Antibody Fv design against a Shewanella STAS domain-containing protein

The target is a STAS domain-containing protein from Shewanella, its residues written without a prefix: MSKDAIGFGSELTIRNIQDAHHLLSDKLHQNQPLVLDLSGLIKADTAGAQLLFLTYLHCQQQAIPLHWLGTSPELAGQLAALGIMIPGLGSEQ

The starting Fv, with heavy (H:) and light (L:) chains each numbered sequentially: VH: QVQLQESGPGLVKPSETLSLTCTVSGGSVSLNDWSWIRQPPGKGLEWIGYISPSGSTYYNPSLKSRVTISVDTAKNQFSLNLNSVTAADTAVYYCARGAIILYETLILQGALDVWGQGTPVTVSS VL: DIVMTQSPLSLPVTPGEPASMSCRSSQSLVNSDGVNLLDWYLQKPGQSPQLLIYLASYRVSGVSDRFSGSGSGTNFTLKISRVEAEDVGVYYCMQSLQSSYTFGPGTKVDIK

Folding the sequences together gives this model.
């Protein structure tokens, strides 16, 4: 398992969004490949889904490779409500 | 959560314009692509066209001269106008959301991830 | 226009057994980045179509892992590992490589 992967523990919600944002921002300033470990996420809300989407847009604009580890059906459901799909996030391919 | 509902007249006379509206609830019409699809009785699906968030429209070449798709962001709706209808335009009409697919560094489209329940339209004198 | 074909057009199945159907395109559905822009939909009797598989092989969240999609270029396959009664309906493939999307004619799956 990559030790450079970023995890958020069991939730990515309004309750921890500022901490998650700071963690992502610090990593993004390094302009290095970003790996998000989503395994273990059991709680997500719209704020969490929006942060992930905005992180993706930033990485796309800056040509930063972004990769996911693990699945998160809850986060996938929140993204789906916004009309956003990430291949493999809701279940393995 | 997100729901799409088609509305409009079920009966349209030949040579007139078919006008349908799709109302989006639980989501925003401004974010995704929005498609219209139809299915004649007992037949397969035919994609009609879509409108993008930028307002760009793309239409099935066989229908292009008669089709207009538009969006009303204030009402959270998008609409289909099909001019000069004939009996061949009799079908169930569906609206559908185009998903935004985040694949590696790519943003892709095409997958129709949410559909309305469909509205039957008959073209008859 | 890209022409889509499906075979068989009618597929009688026995519950508990596997089922397989194919979709072919008149030109490659691989985009400039190597991605296959092919989707699969199921329309159950009396219902609207529902998306099952996108990008040839990815299941939509909540779709049973009994469904799998494969293939590349011009030849694609949808498989059901163990058919259930709820799988009855018409399966459509659709290409979105071009801005003018086209559906295949459908494979009707029914219990024999």
């Amino acid at each position: 398992m990559s030790k450079d992967a970023i995890g958020f523990g069991s939730e990515l919600t309004i309750r921890n969004i500022q901490d998650a944002h700071h963690l992502l921002s610090d990593k993004l300033h390094q302009n290095q490949p970003l790996v998000l470990d989503l395994s273990g996420l059991i709680k997500a809300d719209t704020a969490g889904a929006q942060l992930l989407f905005l992180t993706y847009l930033h990485c796309q604009q800056q040509a930063i490779p972004l990769h996911w580890l693990g699945t998160s059906p809850e986060l996938a459901g929140q993204l789906a409500a916004l009309g956003i799909m990430i291949p493999g996030l809701g279940s393995e391919q | 959560q997100v729901q799409l509902q088609e509305s409009g007249p079920g009966l349209v006379k030949p040579s007139e314009t078919l006008s349908l509206t799709c109302t989006v609830s639980g989501g925003s019409v401004s974010l995704n692509d929005w498609s219209w699809i139809r299915q004649p009785p007992g037949k397969g699906l035919e994609w009609i066209g879509y409108i993008s968030p930028s307002g760009s429209t793309y239409y099935n070449p066989s229908l292009k001269s008669r089709v207009t798709i538009s969006v009303d962001t204030a009402k959270n709706q998008f609409s289909l106008n099909l001019n000069s209808v004939t009996a061949a335009d009799t079908a169930v009409y569906y609206c559908a959301r185009g998903a935004i697919i985040l694949y590696e560094t790519l943003i892709l489209q095409g997958a129709l991830d949410v559909w309305g329940q469909g509205t039957p339209v008959t073209v008859s004198s | 226009d890209i022409v889509m074909t499906q075979s068989p057009l009618s597929l009688p199945v026995t519950p508990g057994e596997p089922a397989s159907m194919s979709c072919r395109s008149s030109q490659s559905l691989v985009n400039s980045d190597g991605v296959n822009l092919l989707d699969w939909y199921l329309q159950k009797p009396g219902q609207s179509p529902q998306l099952l598989i996108y990008l040839a092989s990815y299941r939509v969240s909540g779709v049973s892992d009994r469904f799998s999609g494969s293939g590349s270029g011009t030849n694609f396959t949808l498989k059901i590992s163990r058919v259930e009664a709820e799988d009855v309906g018409v399966y459509y493939c659709m290409q979105s490589l071009q801005s003018s999307y086209t559906f295949g004619p459908g494979t009707k799956v029914d219990i024999k």

Every complex described here is a computed model, and every binding outcome is a prediction rather than a measurement.

Round 1. H:V29I leaves predicted affinity essentially unchanged. Neither valine nor the slightly larger isoleucine makes steady contact with the target from this CDR-H1 position. The starting design remains the reference.

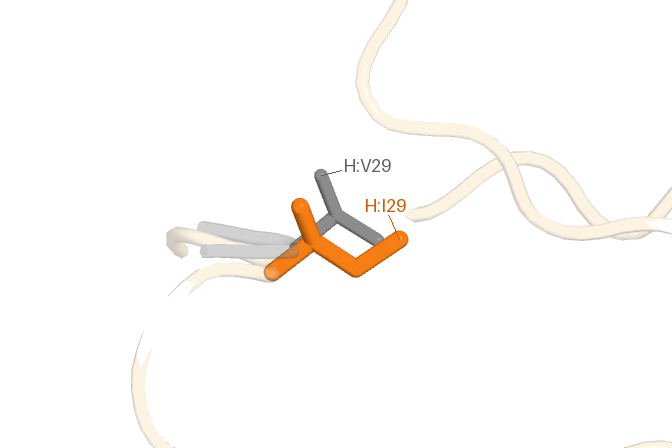
H:V29I, with no target residue near enough to draw; close-ups show the old side chain in gray, the new in orange and target residues in blue. Dashes in these pictures mark polar contacts in a single prediction; the text counts only contacts that most of the models share.

Round 2. With H:I100T/L:R59D, predicted affinity holds about level. In CDR-H3, H:Thr100 keeps the main-chain hydrogen bonds to Gly83 and Met85 but gives up isoleucine's packing against Ile84. In CDR-L2, L:Arg59 bonded to the Glu92 backbone, whereas aspartate only grazes Ser91. Those side-chain contacts seem dispensable here, but the pair is not adopted.

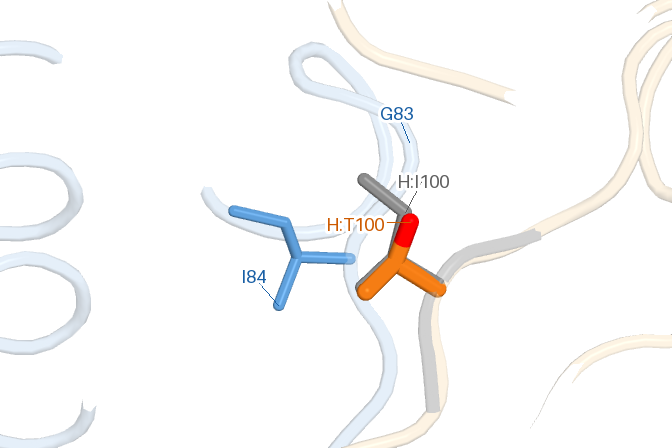
H:I100T beside target Gly83 and Ile84.

Round 3. Predicted affinity falls sharply with H:I100T/H:L106K/L:Y54R, and no reliable complex emerges. In the reference, the H:Leu106 backbone bonds to Tyr56, and framework L:Tyr54 lies against Met85 and Pro87. Since H:Thr100 was tolerated in round 2, suspicion falls on the new positive charges near hydrophobic target residues, though neither is tested alone.

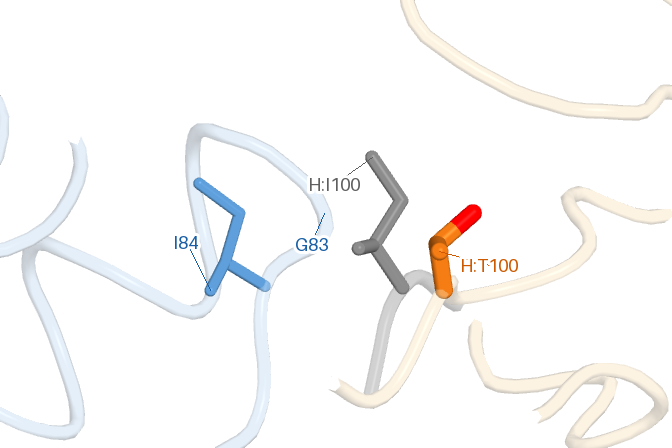
H:I100T laid onto the reference pose, with target Gly83 and Ile84.

Round 4. H:R97G alone causes a large fall in predicted affinity. H:Arg97, at the base of CDR-H3, hydrogen-bonds to the backbone of Ala80 and Ala81 and rests against Gly83. Arginine is well suited to the carbonyls exposed at the end of a helix. Glycine has no side chain to reach them, which probably explains why the variant cannot be placed with confidence.

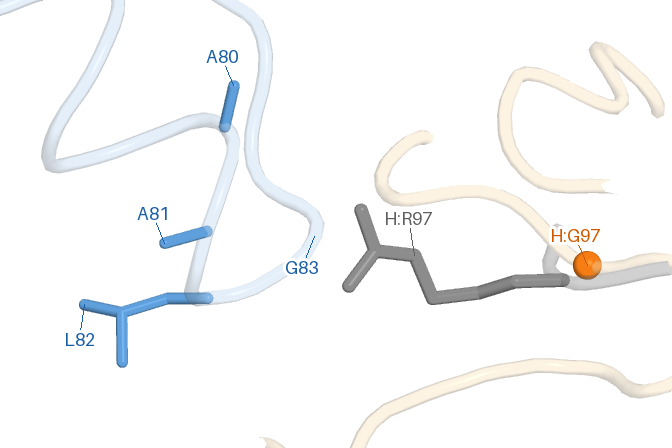
H:R97G laid onto the reference pose, with target Ala80 through Gly83.

Round 5. For H:A99H/H:L102M, predicted affinity falls steeply, with no dependable binding mode. H:Ala99 sits against Met85, while H:Leu102 nestles among Phe53, Tyr56, Ile84 and Ile86 and pairs its backbone with Met85. Histidine may crowd the first site, or flexible methionine may fill the second poorly; the effects cannot be separated.

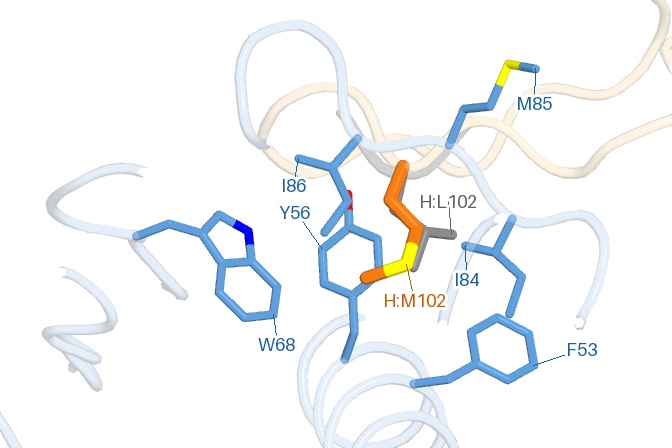
H:L102M among target Phe53, Tyr56, Ile84 and Ile86.

Round 6. H:R97T/H:I101V/L:Y58E also sends predicted affinity far down, leaving the pose uncertain. H:Ile101 and L:Tyr58 both lean on Pro87 in the reference, the tyrosine also on Gln93, and a smaller or charged replacement could weaken that cover. Given round 4, losing the arginine's reach to Ala80 and Ala81 might suffice by itself.

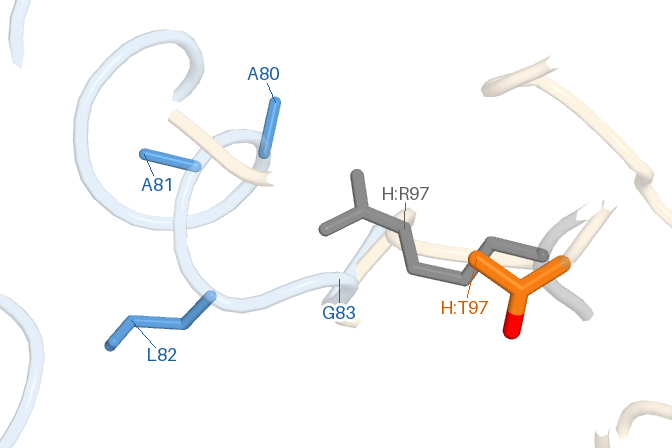
H:R97T laid onto the reference pose, with target Ala80 through Gly83.

Round 7. H:S52D raises predicted affinity. Neither serine nor aspartate at this CDR-H2 position touches the target consistently, so the contacts do not explain the gain. This variant becomes the reference.

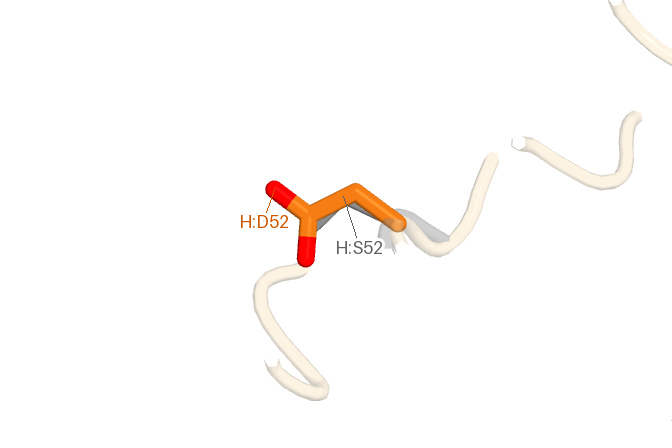
H:S52D, with no target residue near enough to draw.

Round 8. A large fall in predicted affinity follows H:R97Y/H:A99G/H:L106A, and the model finds no convincing pose. Tyrosine cannot reproduce arginine's hydrogen bonding around Ala80 and Ala81, glycine removes the methyl group that met Met85, and alanine trims a residue whose backbone engages Tyr56. The missing arginine is again a plausible cause, though the others may contribute.

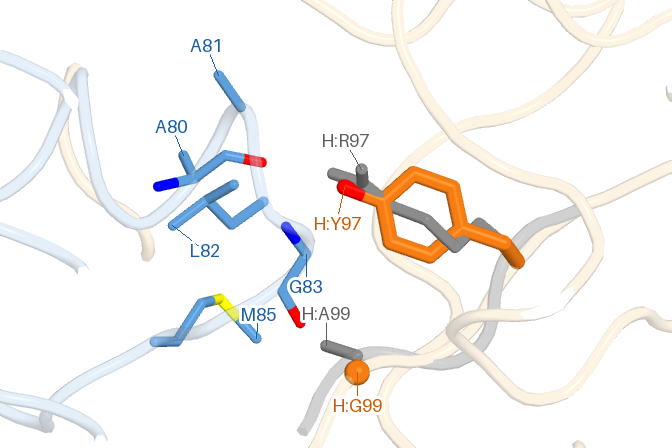
H:R97Y/H:A99G laid onto the reference pose, with target Ala80 through Gly83 and Met85.

Round 9. Predicted affinity drops heavily on the single substitution H:N32R. From CDR-H1, H:Asn32 hydrogen-bonds to the Gly83 backbone, close to H:Arg97. The variant has no trustworthy pose to inspect, but a long, charged side chain may be hard to accommodate where a short amide fits.

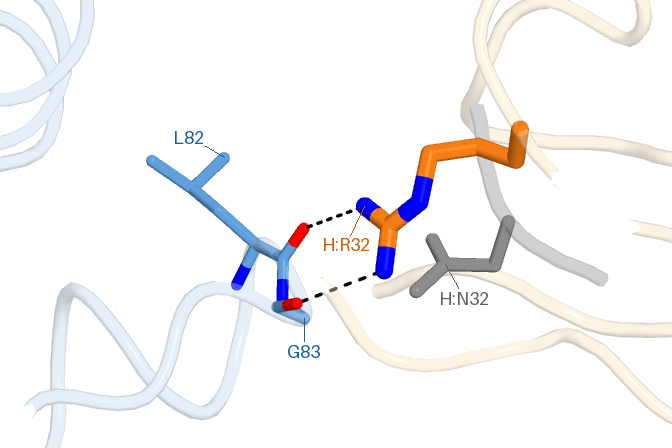
H:N32R beside target Leu82 and Gly83.

Round 10. H:R97P/H:L102I/H:D113N lowers predicted affinity greatly, and the binding mode is unresolved. Proline cannot donate the hydrogen bonds H:Arg97 made, isoleucine reshapes the side chain lodged by Phe53 and Tyr56, and asparagine neutralizes H:Asp113, which only brushed Gly83 and Met85. Blame cannot be divided, but the result matches the earlier replacements of H:Arg97.

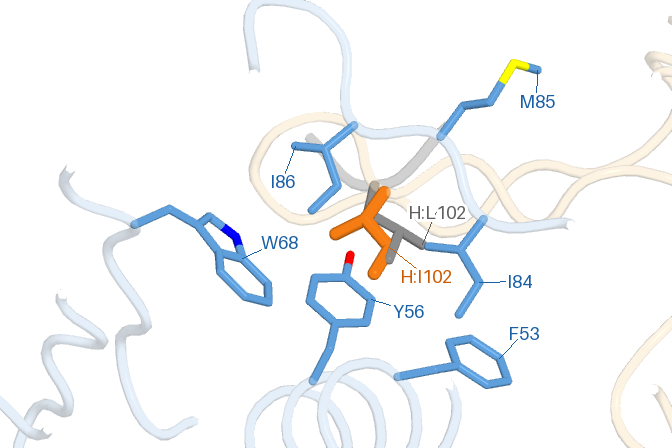
H:L102I among target Phe53, Tyr56, Ile84 and Ile86.

Round 11. With H:L31R/L:Y58F/L:S100P, predicted affinity rises. H:Leu31 hardly reached Leu82, whereas arginine hydrogen-bonds to its backbone. L:Phe58 keeps tyrosine's packing on Pro87 and Gln93, suggesting that the hydroxyl is unnecessary. Position L:100, in CDR-L3, has no steady target contact before or after. The new hydrogen bond is an attractive explanation, but it is not isolated. All three substitutions enter the reference.

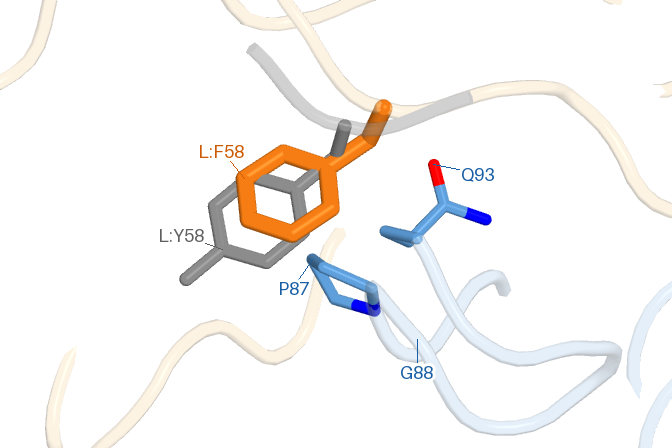
L:Y58F beside target Pro87, Gly88 and Gln93.

Round 12. Predicted affinity falls with H:A111L/L:R59G. H:Leu111 packs against Met85, which alanine only skimmed, and L:Leu51 gains contact there too. However, H:Ile101 loses Met85, H:Val2 loses Ala81, and L:Gly59 forfeits the hydrogen bonds to Glu92 and Gln93. Aspartate at L:59 was tolerated in round 2, so losing arginine need not be the cause; glycine's flexibility or rearrangement around Met85 could be responsible. The reference stands.

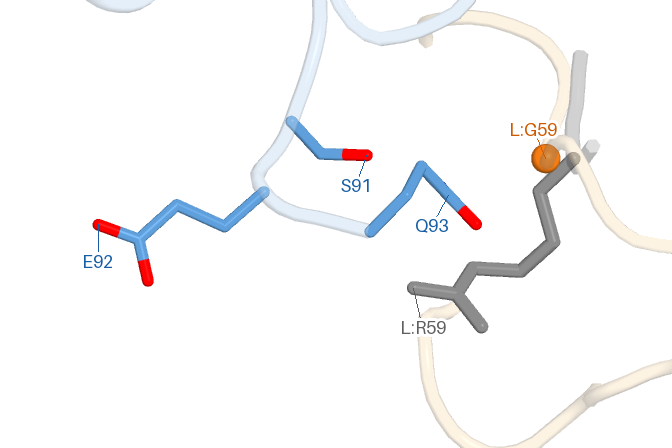
L:R59G beside target Ser91, Glu92 and Gln93.

Round 13. H:R31G/H:I101D brings a steep fall in predicted affinity and no credible complex. Glycine removes the hydrogen bond to Leu82, and aspartate puts a charge where H:Ile101 covered Met85 and Pro87. Earlier designs docked without H:Arg31, so the cost of burying a carboxylate is the likelier explanation, though unproven.

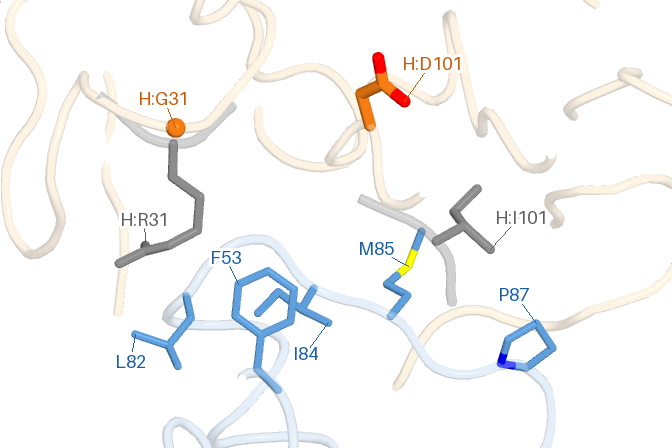
H:R31G/H:I101D laid onto the reference pose, with target Leu82, Met85 and Pro87.

Round 14. On substituting H:L102F, predicted affinity falls a long way. Phenylalanine retains the backbone pairing with Met85 and still meets Phe53, Tyr56 and Ile84, but misses Ile86. H:Ile100 also loses contact with Phe53, and the L:Arg59 backbone its bond to Gln93. The rigid ring apparently seats poorly in the space leucine fills.

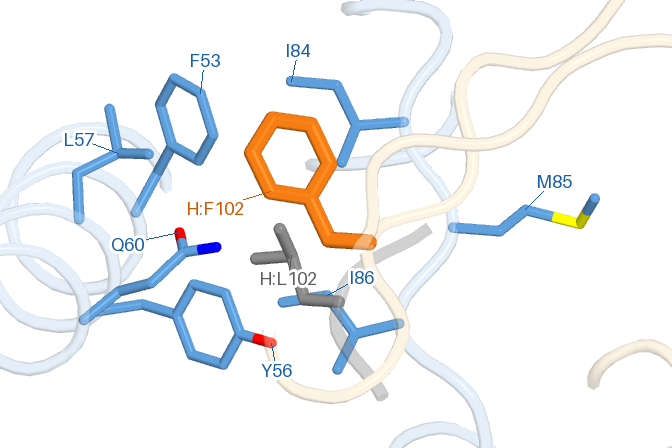
H:L102F among target Phe53, Tyr56, Leu57, Ile84 and Ile86.

Round 15. H:L102I, now on its own, lowers predicted affinity clearly, though less than phenylalanine did. The Met85 backbone pairing and packing on Phe53, Tyr56 and Ile84 survive, but Ile86 is again lost, as is the contact between H:Ile100 and Phe53. Isoleucine matches leucine in size but branches nearer the backbone, so shape seems to matter beyond hydrophobicity. The reference keeps leucine.

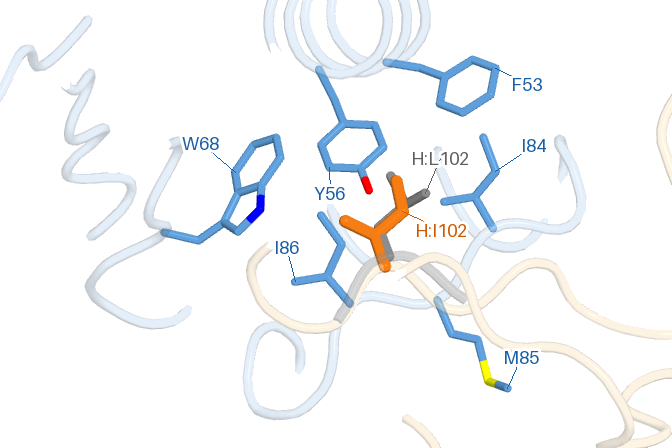
H:L102I among target Phe53, Tyr56, Ile84 and Ile86.

Round 16. H:T105G/L:Y54T gives a rise in predicted affinity. H:Thr105 made only glancing contact with Tyr56 and Gln60, whereas the glycine backbone bonds to Tyr56, and the equivalent bond from H:Glu104 disappears. L:Thr54 surrenders tyrosine's packing on Met85 and Pro87, just skimming Met85. Elsewhere, L:Val60 gains packing on Met85, H:Asn32 on Gly83 and L:Arg59 on Gln93, while H:Ala99 loses Met85 and H:Ile100 loses Phe53. A more flexible loop and a smaller framework residue may let the interface resettle, but neither can be credited alone. Both are kept.

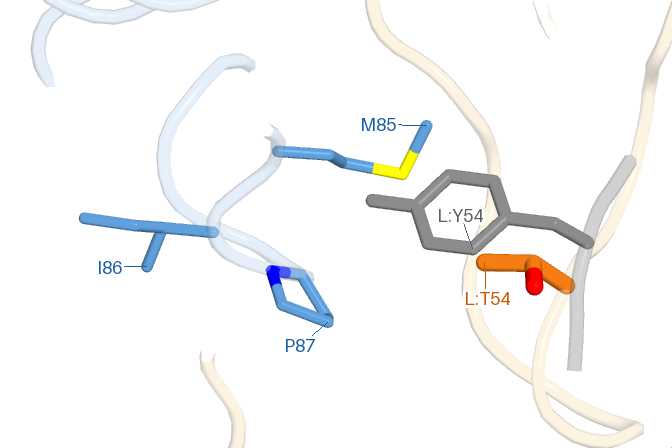
L:Y54T beside target Met85, Ile86 and Pro87.

The best design is this last reference, carrying H:L31R/H:S52D/H:T105G/L:Y54T/L:Y58F/L:S100P. Its modelled interface is confident, and its predicted affinity is far above that of the starting design.

Final sequence: VH: QVQLQESGPGLVKPSETLSLTCTVSGGSVSRNDWSWIRQPPGKGLEWIGYIDPSGSTYYNPSLKSRVTISVDTAKNQFSLNLNSVTAADTAVYYCARGAIILYEGLILQGALDVWGQGTPVTVSS VL: DIVMTQSPLSLPVTPGEPASMSCRSSQSLVNSDGVNLLDWYLQKPGQSPQLLITLASFRVSGVSDRFSGSGSGTNFTLKISRVEAEDVGVYYCMQSLQSPYTFGPGTKVDIK

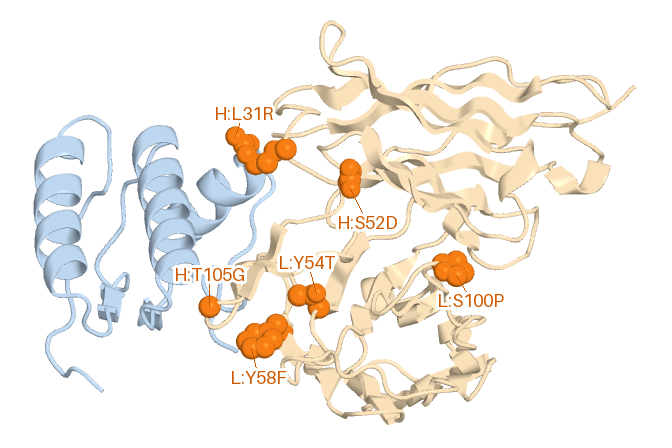
The whole final complex, with the target pale blue, the binder pale orange and side chains that differ from the start as orange spheres.

For this target, the predictions favor a CDR-H3 that pairs its main chain with Gly83 and Met85 through H:Ile100 and H:Leu102, then offers backbone hydrogen bonds to Tyr56 from H:Tyr103, H:Gly105 and H:Leu106. Leucine is the preferred side chain at H:102, reaching Phe53, Tyr56, Ile84 and Ile86 together. The exposed backbone from Ala80 to Gly83 calls for hydrogen-bond donors of suitable length: arginine at H:97, the short asparagine at H:32 and probably arginine at H:31.

Met85 and Pro87 appear to want nonpolar cover, supplied by H:Ile101, H:Tyr103, L:Phe58 and L:Val60, although L:54 need not be aromatic. The side chains at H:100 and L:59 look more negotiable, and aspartate at H:52 is favored for reasons the contacts do not show. The models argue against replacing H:Arg97, putting arginine at H:32 or reshaping H:Leu102 and, less firmly because those substitutions came in groups, against introducing charge beside Met85 and Pro87.